Engineer: How does a nanobody grip a surface where glutamates sit beside arginines and exposed backbone needs hydrogen-bond partners? The target is an aspartate/homoserine dehydrogenase NAD-binding domain-containing protein from Thioalkalivibrio.

Target: MAIQIAIVGLGRVGGRFLELLLDSDTPGMEISAVSEQGDTDGRKLAQARGIPVESVEEILARGDQVDVVYDLTGQAEVRQRLREGMQRGGNCHTVVAPEVMAHLTWSLLTHEAPPDVHANMGY

Starting nanobody: QVQLVESGGGLVQPGGSLRLSCAASRSLSDFSKVGWYRQAPGKERESVASHFDNGNIYYADSVKGRFTISRDNAKNTVYLQMNSLKPEDTAVYYCTTLEKGKTILSWGQGTQVTVSS

Backbone model:
Amino acid sequence: MAIQIAIVGLGRVGGRFLELLLDSDTPGMEISAVSEQGDTDGRKLAQARGIPVESVEEILARGDQVDVVYDLTGQAEVRQRLREGMQRGGNCHTVVAPEVMAHLTWSLLTHEAPPDVHANMGY
Amino acid sequence: QVQLVESGGGLVQPGGSLRLSCAASRSLSDFSKVGWYRQAPGKERESVASHFDNGNIYYADSVKGRFTISRDNAKNTVYLQMNSLKPEDTAVYYCTTLEKGKTILSWGQGTQVTVSS
């Protein structure tokens, strides 16, 4: 059973993180969906690879089918939408991973420091 | 590899209704998500309604209360009932599926829905 991952925010950090995960060919994980409102390179990459582009609300509707949501937006409003949506849905399963967890994942997969980031990491 | 064949599109006046159907070449139990996207002229494709295999249903805010997604597992068919149609619902509507264990959506060829007087 593969770990189901969603990525919210495909700006500079999230787009490069998506690229890393797609290139890693790591068994036991799958990208279920991504969310990005802007016309970013990360959104274009997801579309080109056929990955579902969904709103935060559609990702939340997946419920416990998603194991981890990486919140890579740096926006407190998005963090709150995720938290509140999980409470309303009774979702005690899904973990919201902040940007620092993407940095850790990056370092473990590449043995290199993650890209330079300075966004608000409010977790 | 799944074939998805949409039907039910057409021209309708504002306030009218259409029912879209999507016949899948495989059992609907193979999919973690079945749903409908639409693409209006000059716009990005957007998710309209999704039915997840755990029973949860998603609707875009623009269609809540007007559209209803359903499925008939015996016929391997997904439906989208569209009521109270508006000109802004004009788009090509695509049936989509996501196979369990995969990350790539499958798409039908699309069916045109045009809402105009």
């Amino acid at each position: 059973m593969a770990i189901q991952i969603a990525i919210v925010g495909l700006g500079r950090v999230g787009g490069r993180f998506l690229e890393l995960l797609l290139d890693s060919d790591t068994p036991g994980m799958e990208i279920s969906a991504v969310s990005e409102q802007g016309d970013t390179d990360g959104r274009k990459l997801a579309q080109a690879r056929g990955i579902p582009v969904e709103s935060v609300e559609e990702i939340l509707a997946r419920g416990d089918q998603v194991d981890v949501v990486y919140d890579l937006t740096g926006q407190a409003e998005v963090r709150q939408r995720l938290r509140e949506g999980m409470q309303r849905g009774g979702n005690c399963h899904t973990v919201v991973a902040p940007e620092v967890m993407a940095h850790l994942t990056w370092s473990l997969l590449t043995h290199e420091a993650p890209p330079d980031v300075h966004a608000n990491m409010g977790y | 590899q799944v074939q998805l064949v949409e039907s039910g599109g057409g021209l309708v006046q504002p306030g009218g209704s259409l029912r879209l159907s999507c016949a899948a070449s495989r059992s609907l139990s193979d999919f973690s998500k079945v749903g409908w996207y639409r693409q209006a002229p000059g716009k990005e494709r957007e998710s309209v309604a999704s039915h997840f295999d755990n029973g949860n249903i998603y609707y875009a805010d623009s269609v809540k209360g007007r559209f209803t997604i359903s499925r008939d597992n015996a016929k391997n068919t997904v439906y989208l009932q569209m009521n109270s149609l508006k000109p802004e619902d004009t788009a090509v509507y695509y049936c989509t599926t996501l196979e369990k264990g995969k990350t790539i959506l499958s798409w039908g060829q699309g069916t045109q829905v045009t809402v105009s007087s």

Analyst: It has to match charges and polar groups closely. Numbering sequentially along each chain, the binder's Lys33, Ser47 and Ser50 converge on target Glu58. CDR2 lies along target Glu57 to Gln65, and CDR3 reaches target Glu30 and Gly50 to Pro52. All structures and outcomes here are computed, not measured. Each round is compared with the parent, the best design so far.

Engineer: Start with K33M in CDR1. Is it predicted to be stronger, weaker or unchanged?

Analyst: Much weaker, with no reliable pose predicted. Lys33 forms salt bridges with target Glu54 and Glu58, despite nearby Arg62. Methionine has similar reach but no charge, so it probably cannot anchor there.

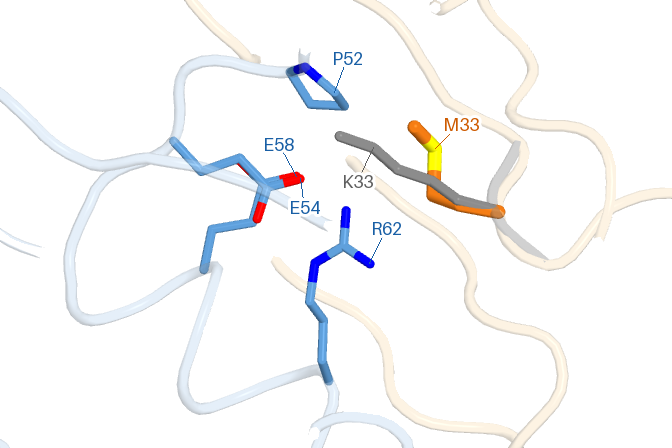
K33M overlaid on the parent's pose near target Glu54, Glu58 and Arg62, with the old side chain gray, the new one orange and target residues blue. Throughout, dashed lines are the polar contacts of just the one model drawn; only those that persist from model to model count as bonds in the text.

Engineer: Would K33Y+G101H be expected to outcompete the parent?

Analyst: No, it would plausibly lose badly, and its pose is uncertain. Tyrosine also removes the charge at 33, while histidine enlarges a CDR3 glycine that grazes target Glu30. The lost charge could explain it alone.

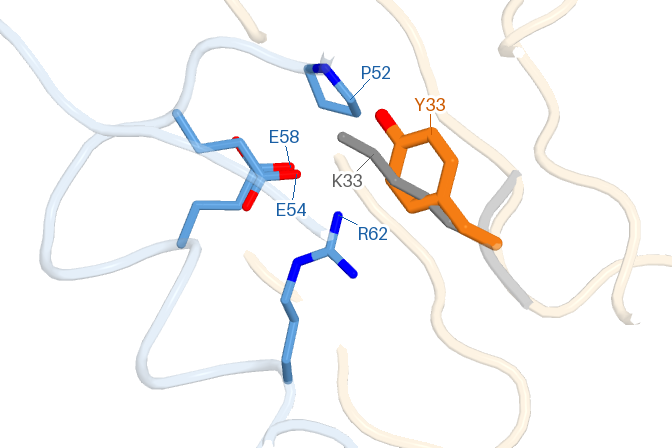
K33Y overlaid on the parent's pose near target Glu54, Glu58 and Arg62.

Engineer: Suppose someone swaps in S50A+Y58W in CDR2. Is that a predicted upgrade?

Analyst: More of a wash, as modelled. Alanine gives up the hydrogen bond to target Glu58, and the ring at binder position 58 moves from target Glu57 and Glu58 to Glu58 and Ala61. A new salt bridge from framework Glu44 to target Arg43 may help compensate.

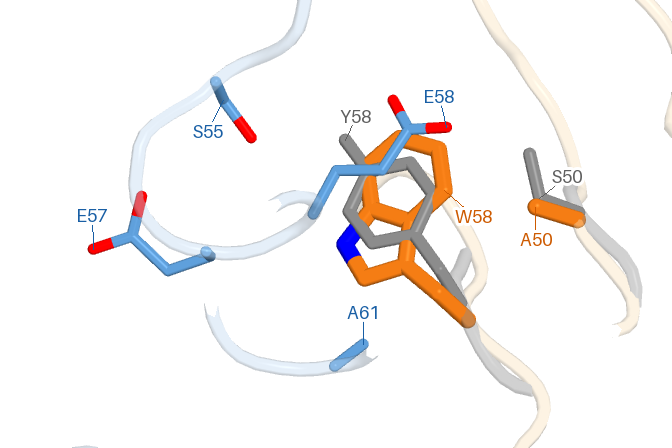
S50A+Y58W near target Glu57, Glu58 and Ala61.

Engineer: With N56E+Y58F, does the modelled binder become less sticky?

Analyst: Yes, less sticky in the prediction. Asn56 hydrogen-bonds to the backbone of target Ala61, which glutamate, lacking a side-chain donor, only brushes. Phenylalanine keeps contact with target Glu58 but not Glu57. Binder Lys33 also loses its Glu58 bridge, and Asn54 its bond to target Arg62.

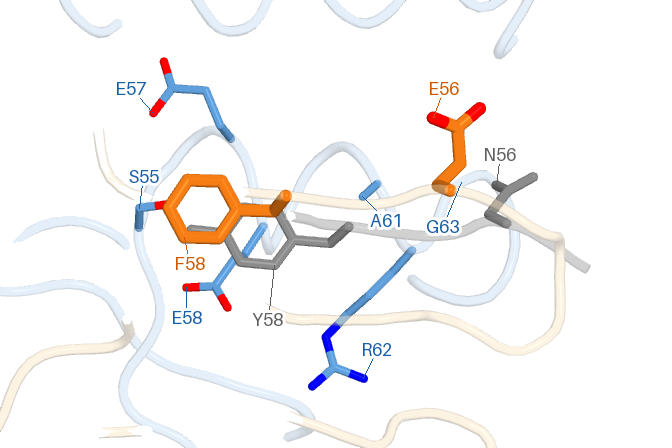
N56E+Y58F near target Glu57, Glu58, Ala61 and Arg62.

Engineer: True or false: D53E+Y58I is predicted to weaken binding.

Analyst: True, the model has it weaker. Binder Asp53 hydrogen-bonds to target Gln65, and the longer glutamate seems a poorer fit, losing that bond. Isoleucine still rests against target Glu57 and Glu58 and adds Ala61, but the Lys33 bridge to Glu58 disappears.

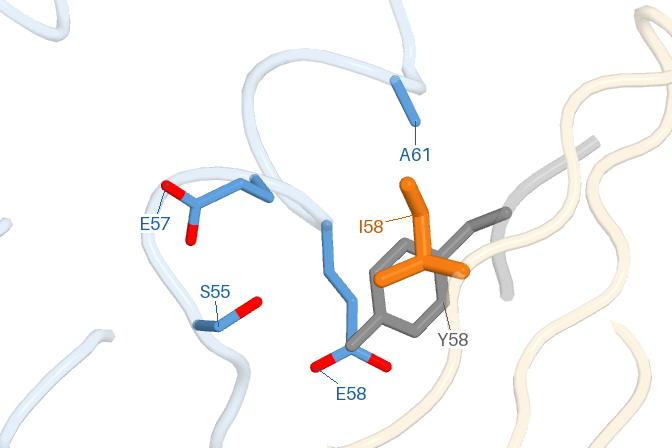
Y58I near target Glu57, Glu58 and Ala61.

Engineer: I only have budget for predicted improvements. Does L105P in CDR3 qualify?

Analyst: It doesn't; predicted binding falls sharply. Leu105 pairs its backbone with target Gly50 and leans on Pro52. Proline keeps the Pro52 contact but loses the pairing, probably because it has no amide hydrogen and constrains the chain. Framework Tyr37 also loses its bond to the backbone of target Val53.

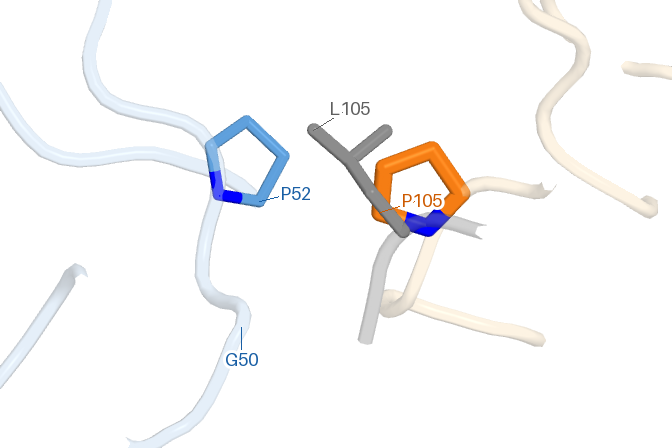
L105P near target Gly50 and Pro52.

Engineer: Which bin does the model give N56L+T103Y: stronger, weaker or no change?

Analyst: Far weaker, with no dependable pose predicted. Leucine cannot make Asn56's hydrogen bond to target Ala61, and tyrosine adds bulk where CDR3's Thr103 sits against target Glu30 and Ile31. Either could be responsible.

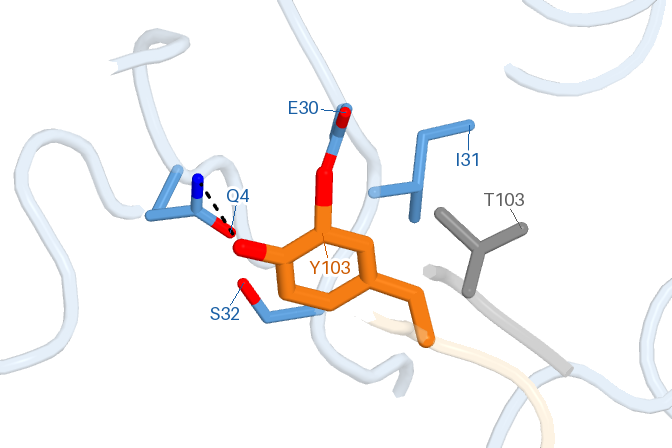
T103Y near target Glu30, Ile31 and Ser32.

Engineer: Would N56Y+T103M be expected to beat the parent?

Analyst: No, it would plausibly lose by a wide margin, and the model cannot place it reliably. The same two compact polar residues give way to larger, greasier ones. That may suit these spots poorly, though neither edit is isolated.

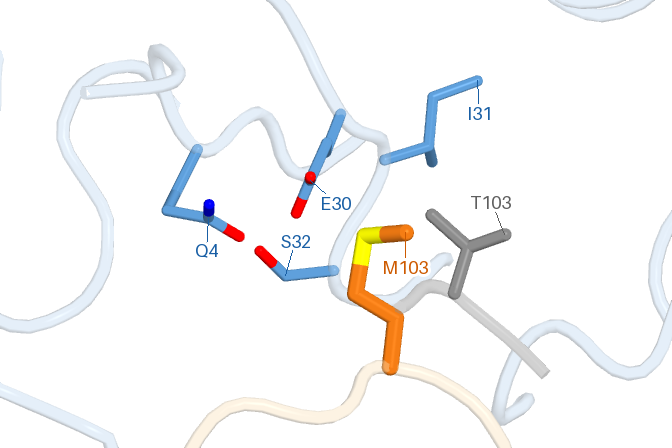
T103M near target Glu30, Ile31 and Ser32.

Engineer: Say we swap in N54D+I104L. An upgrade, as modelled?

Analyst: No, a large predicted downgrade, without a trustworthy pose. Binder Asn54 hydrogen-bonds to the backbone of target Arg62; aspartate removes its donor and puts negative charge near target Asp64. That is a plausible cause, but leucine also reshapes binder Ile104, which lies against target Gly50.

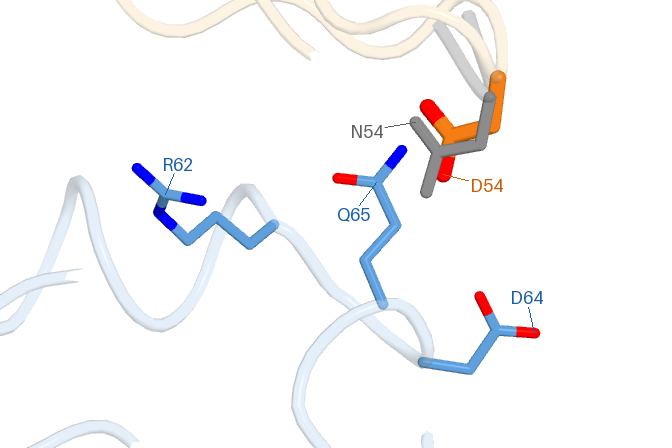
N54D overlaid on the parent's pose near target Arg62, Asp64 and Gln65.

Engineer: Does Y58K+G101A leave the predicted binder less sticky?

Analyst: Yes, far less in the model, and the pose is unresolved. Lysine might seem suited to target Glu57 and Glu58, but it sacrifices the tyrosine ring covering them. Alanine may also restrict the CDR3 loop near target Glu30.

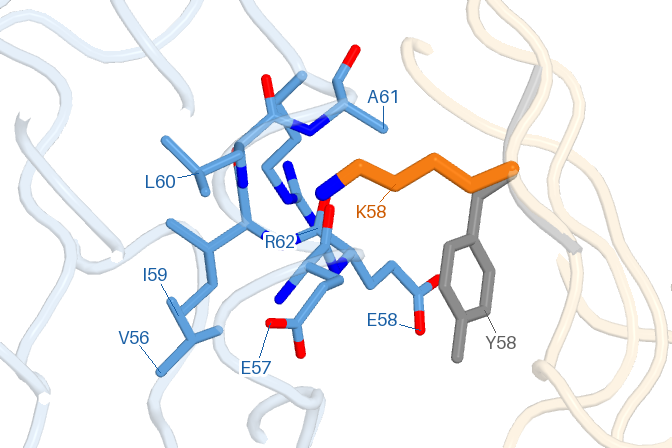
Y58K overlaid on the parent's pose near target Glu57, Glu58 and Ala61.

Engineer: True or false: K102E makes a weaker predicted binder.

Analyst: False, it is predicted stronger and becomes the parent. CDR3's Lys102 only skims target Glu30, and the glutamate has no stable target contact. The contacts don't explain the gain.

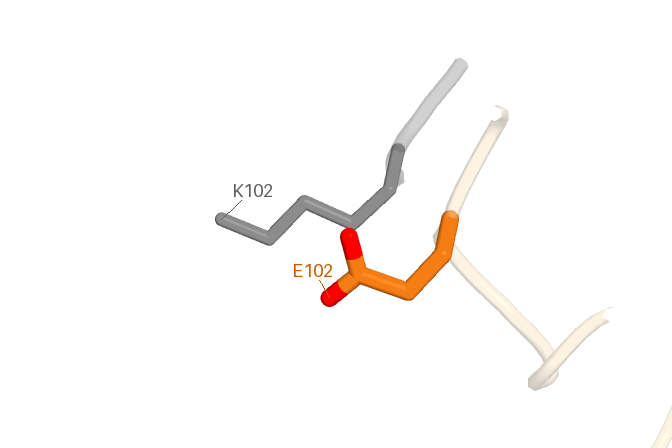
K102E, with no target residue close enough to draw.

Engineer: On my improvements-only budget, do the predictions qualify S50I+Y58W?

Analyst: No, computed binding drops steeply and no firm pose emerges. Binder Ser50 bonds to target Glu58, and Tyr58 in this parent also bonds to target Ser55. Tryptophan was tolerated alongside Ala50, so crowding by the branched isoleucine is the likelier problem, though the parent differs too.

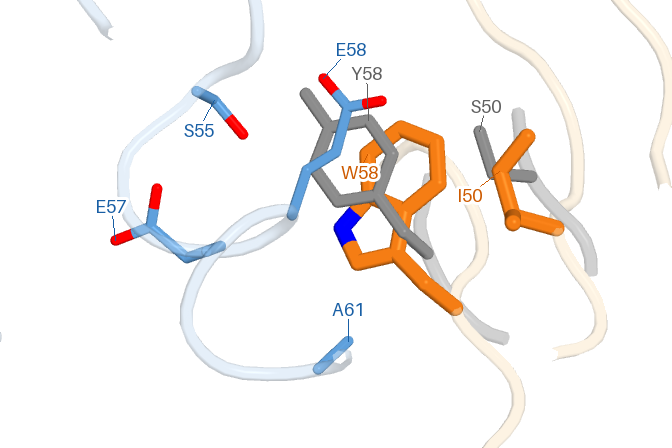
S50I+Y58W near target Ser55, Glu57, Glu58 and Ala61.

Engineer: Sort S50Y+F52L: stronger, weaker or unchanged in the model?

Analyst: Predicted much weaker. Tyr50 still hydrogen-bonds to target Glu58, but the pose shifts. CDR2's Phe52 covers target Glu58, Ala61 and Arg62, whereas leucine reaches only Ala61. The Lys33 bridge to Glu58 and the Tyr37 bond to Val53 both go, so keeping one hydrogen bond seems insufficient.

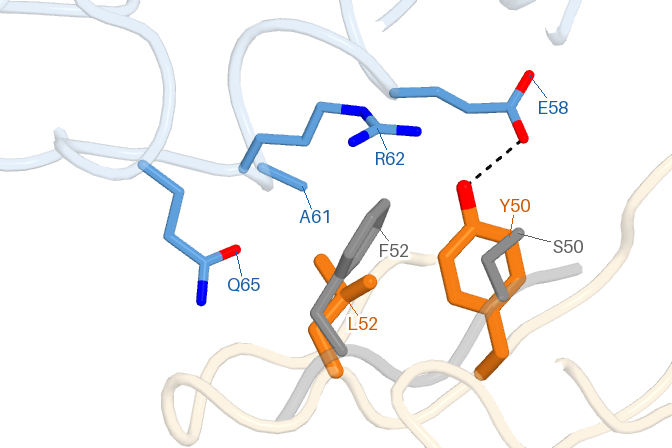
S50Y+F52L near target Glu58, Ala61 and Arg62.

Engineer: Would S29F be expected to outcompete the parent?

Analyst: Plausibly not; they look evenly matched. Neither serine nor phenylalanine at this CDR1 position holds a target contact, so the ring probably has nothing to bury against. The parent stays.

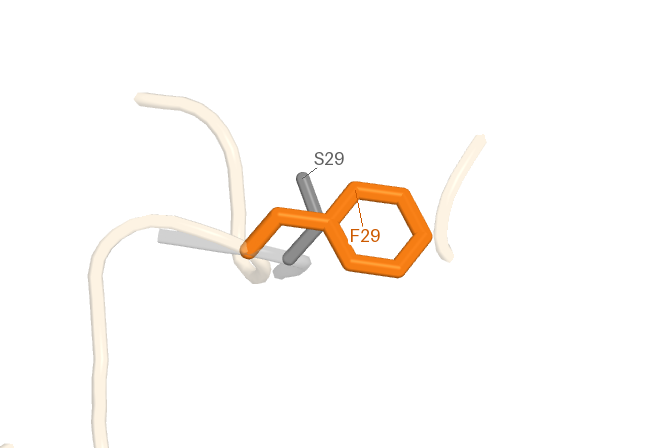
S29F, with no target residue close enough to draw.

Engineer: Suppose someone swaps in K33R+I104G. Would the model call that an upgrade?

Analyst: Yes, a predicted upgrade, and both edits carry forward. Arginine keeps the positive charge and the bridge to target Glu58, though not Glu54. Glycine trades isoleucine's packing on target Gly50 for light contact with Arg49 to Ile51. Tyr37 loses its bond, but binder Glu44 bridges to target Arg43, and binder Ser32 and Phe52 engage target Gln65. Neither edit can take sole credit.

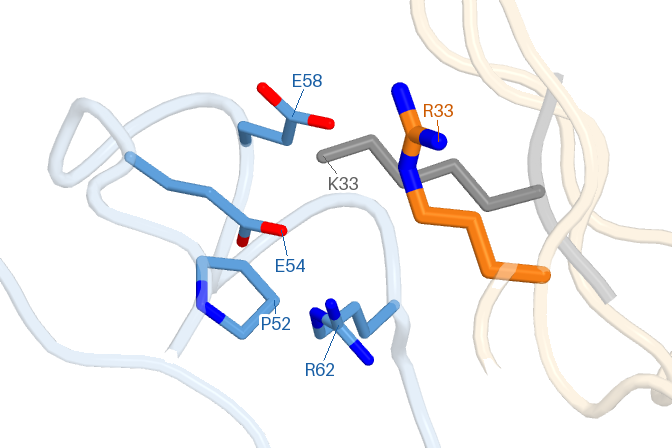
K33R near target Glu54, Glu58 and Arg62.

Engineer: With D30S+L98H, is the binder predicted to be less sticky?

Analyst: No, stickier in the model, making it the new parent. CDR3's Leu98 hardly reaches target Ser32 and Pro52, while histidine packs against both; a flat polar ring may suit that mixed patch. Binder position 30 has no lasting contact either way, but an indirect contribution remains possible.

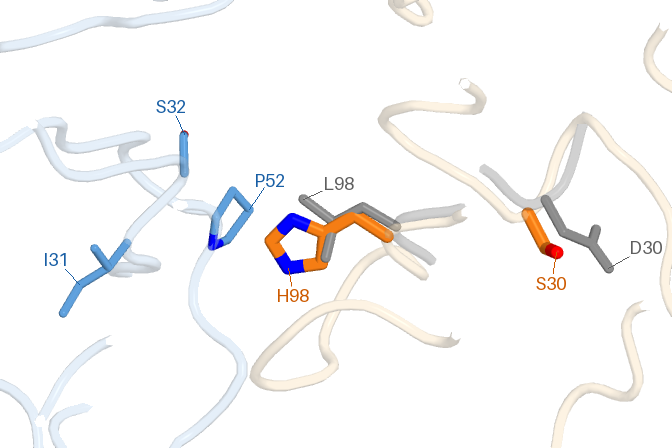
D30S+L98H near target Ile31, Ser32 and Pro52.

Engineer: True or false: S32G+F52Y weakens predicted binding.

Analyst: True, it is modelled as far weaker. Glycine keeps the backbone bond to target Gln65, and tyrosine keeps the ring's contacts with target Arg62 and Gln65. Yet binder Arg33 loses its bridge to target Glu58, and Tyr58 leaves target Glu57. A looser CDR1 or the added hydroxyl may disturb these neighbors.

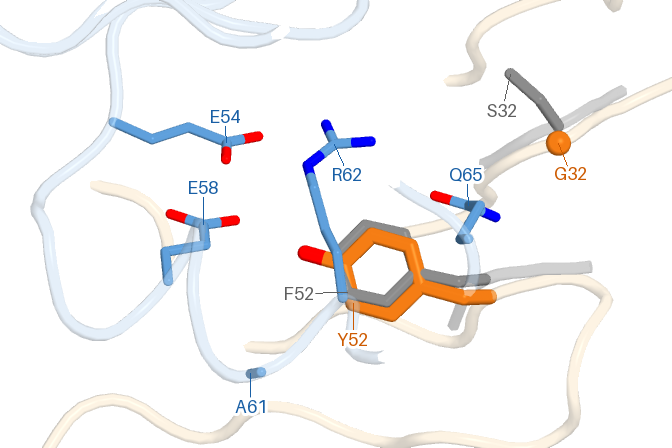
S32G+F52Y near target Glu58, Arg62 and Gln65.

Engineer: Which design comes out best overall?

Analyst: The one carrying D30S+K33R+L98H+K102E+I104G. It is predicted to bind far better than the start, with a confidently modelled interface.

Final nanobody: QVQLVESGGGLVQPGGSLRLSCAASRSLSSFSRVGWYRQAPGKERESVASHFDNGNIYYADSVKGRFTISRDNAKNTVYLQMNSLKPEDTAVYYCTTHEKGETGLSWGQGTQVTVSS

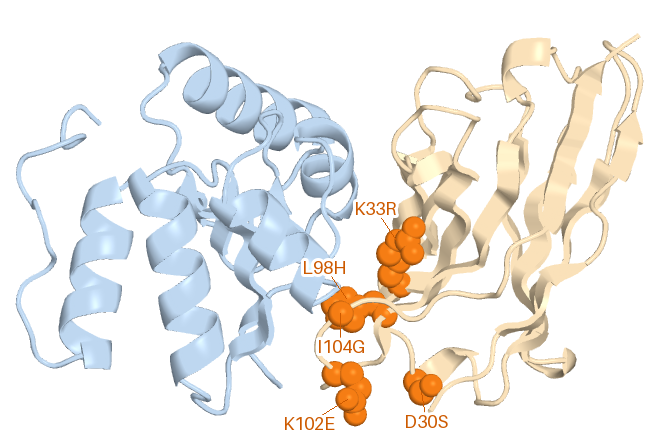
The whole final complex, with the target pale blue, the binder pale orange and side chains that differ from the start as orange spheres.

Engineer: What does this target want from a binder?

Analyst: The predictions favor a positive side chain at binder position 33, bridging to target Glu58, with Ser47 and a small residue at 50 alongside. In CDR2 they favor keeping Phe52 against target Arg62 and Gln65, and a ring at 58 over target Glu58 and Ala61. Short polar residues supply the hydrogen bonds: Asp53 to target Gln65, and Asn54 and Asn56 to the target backbone at Ala61 and Arg62.

In CDR3, the favored design pairs Leu105's backbone with target Gly50, sets His98 against target Ser32 and Pro52, and keeps Gly101, Thr103 and Gly104 compact. Glu102 is favored for unclear reasons, and framework Glu44 meets target Arg43.

The clearest things to avoid are a neutral residue at 33 and proline at 105. Paired edits also caution against bulk at 50 or 103, replacing either CDR2 asparagine, and anything that pulls position 33 away from target Glu58.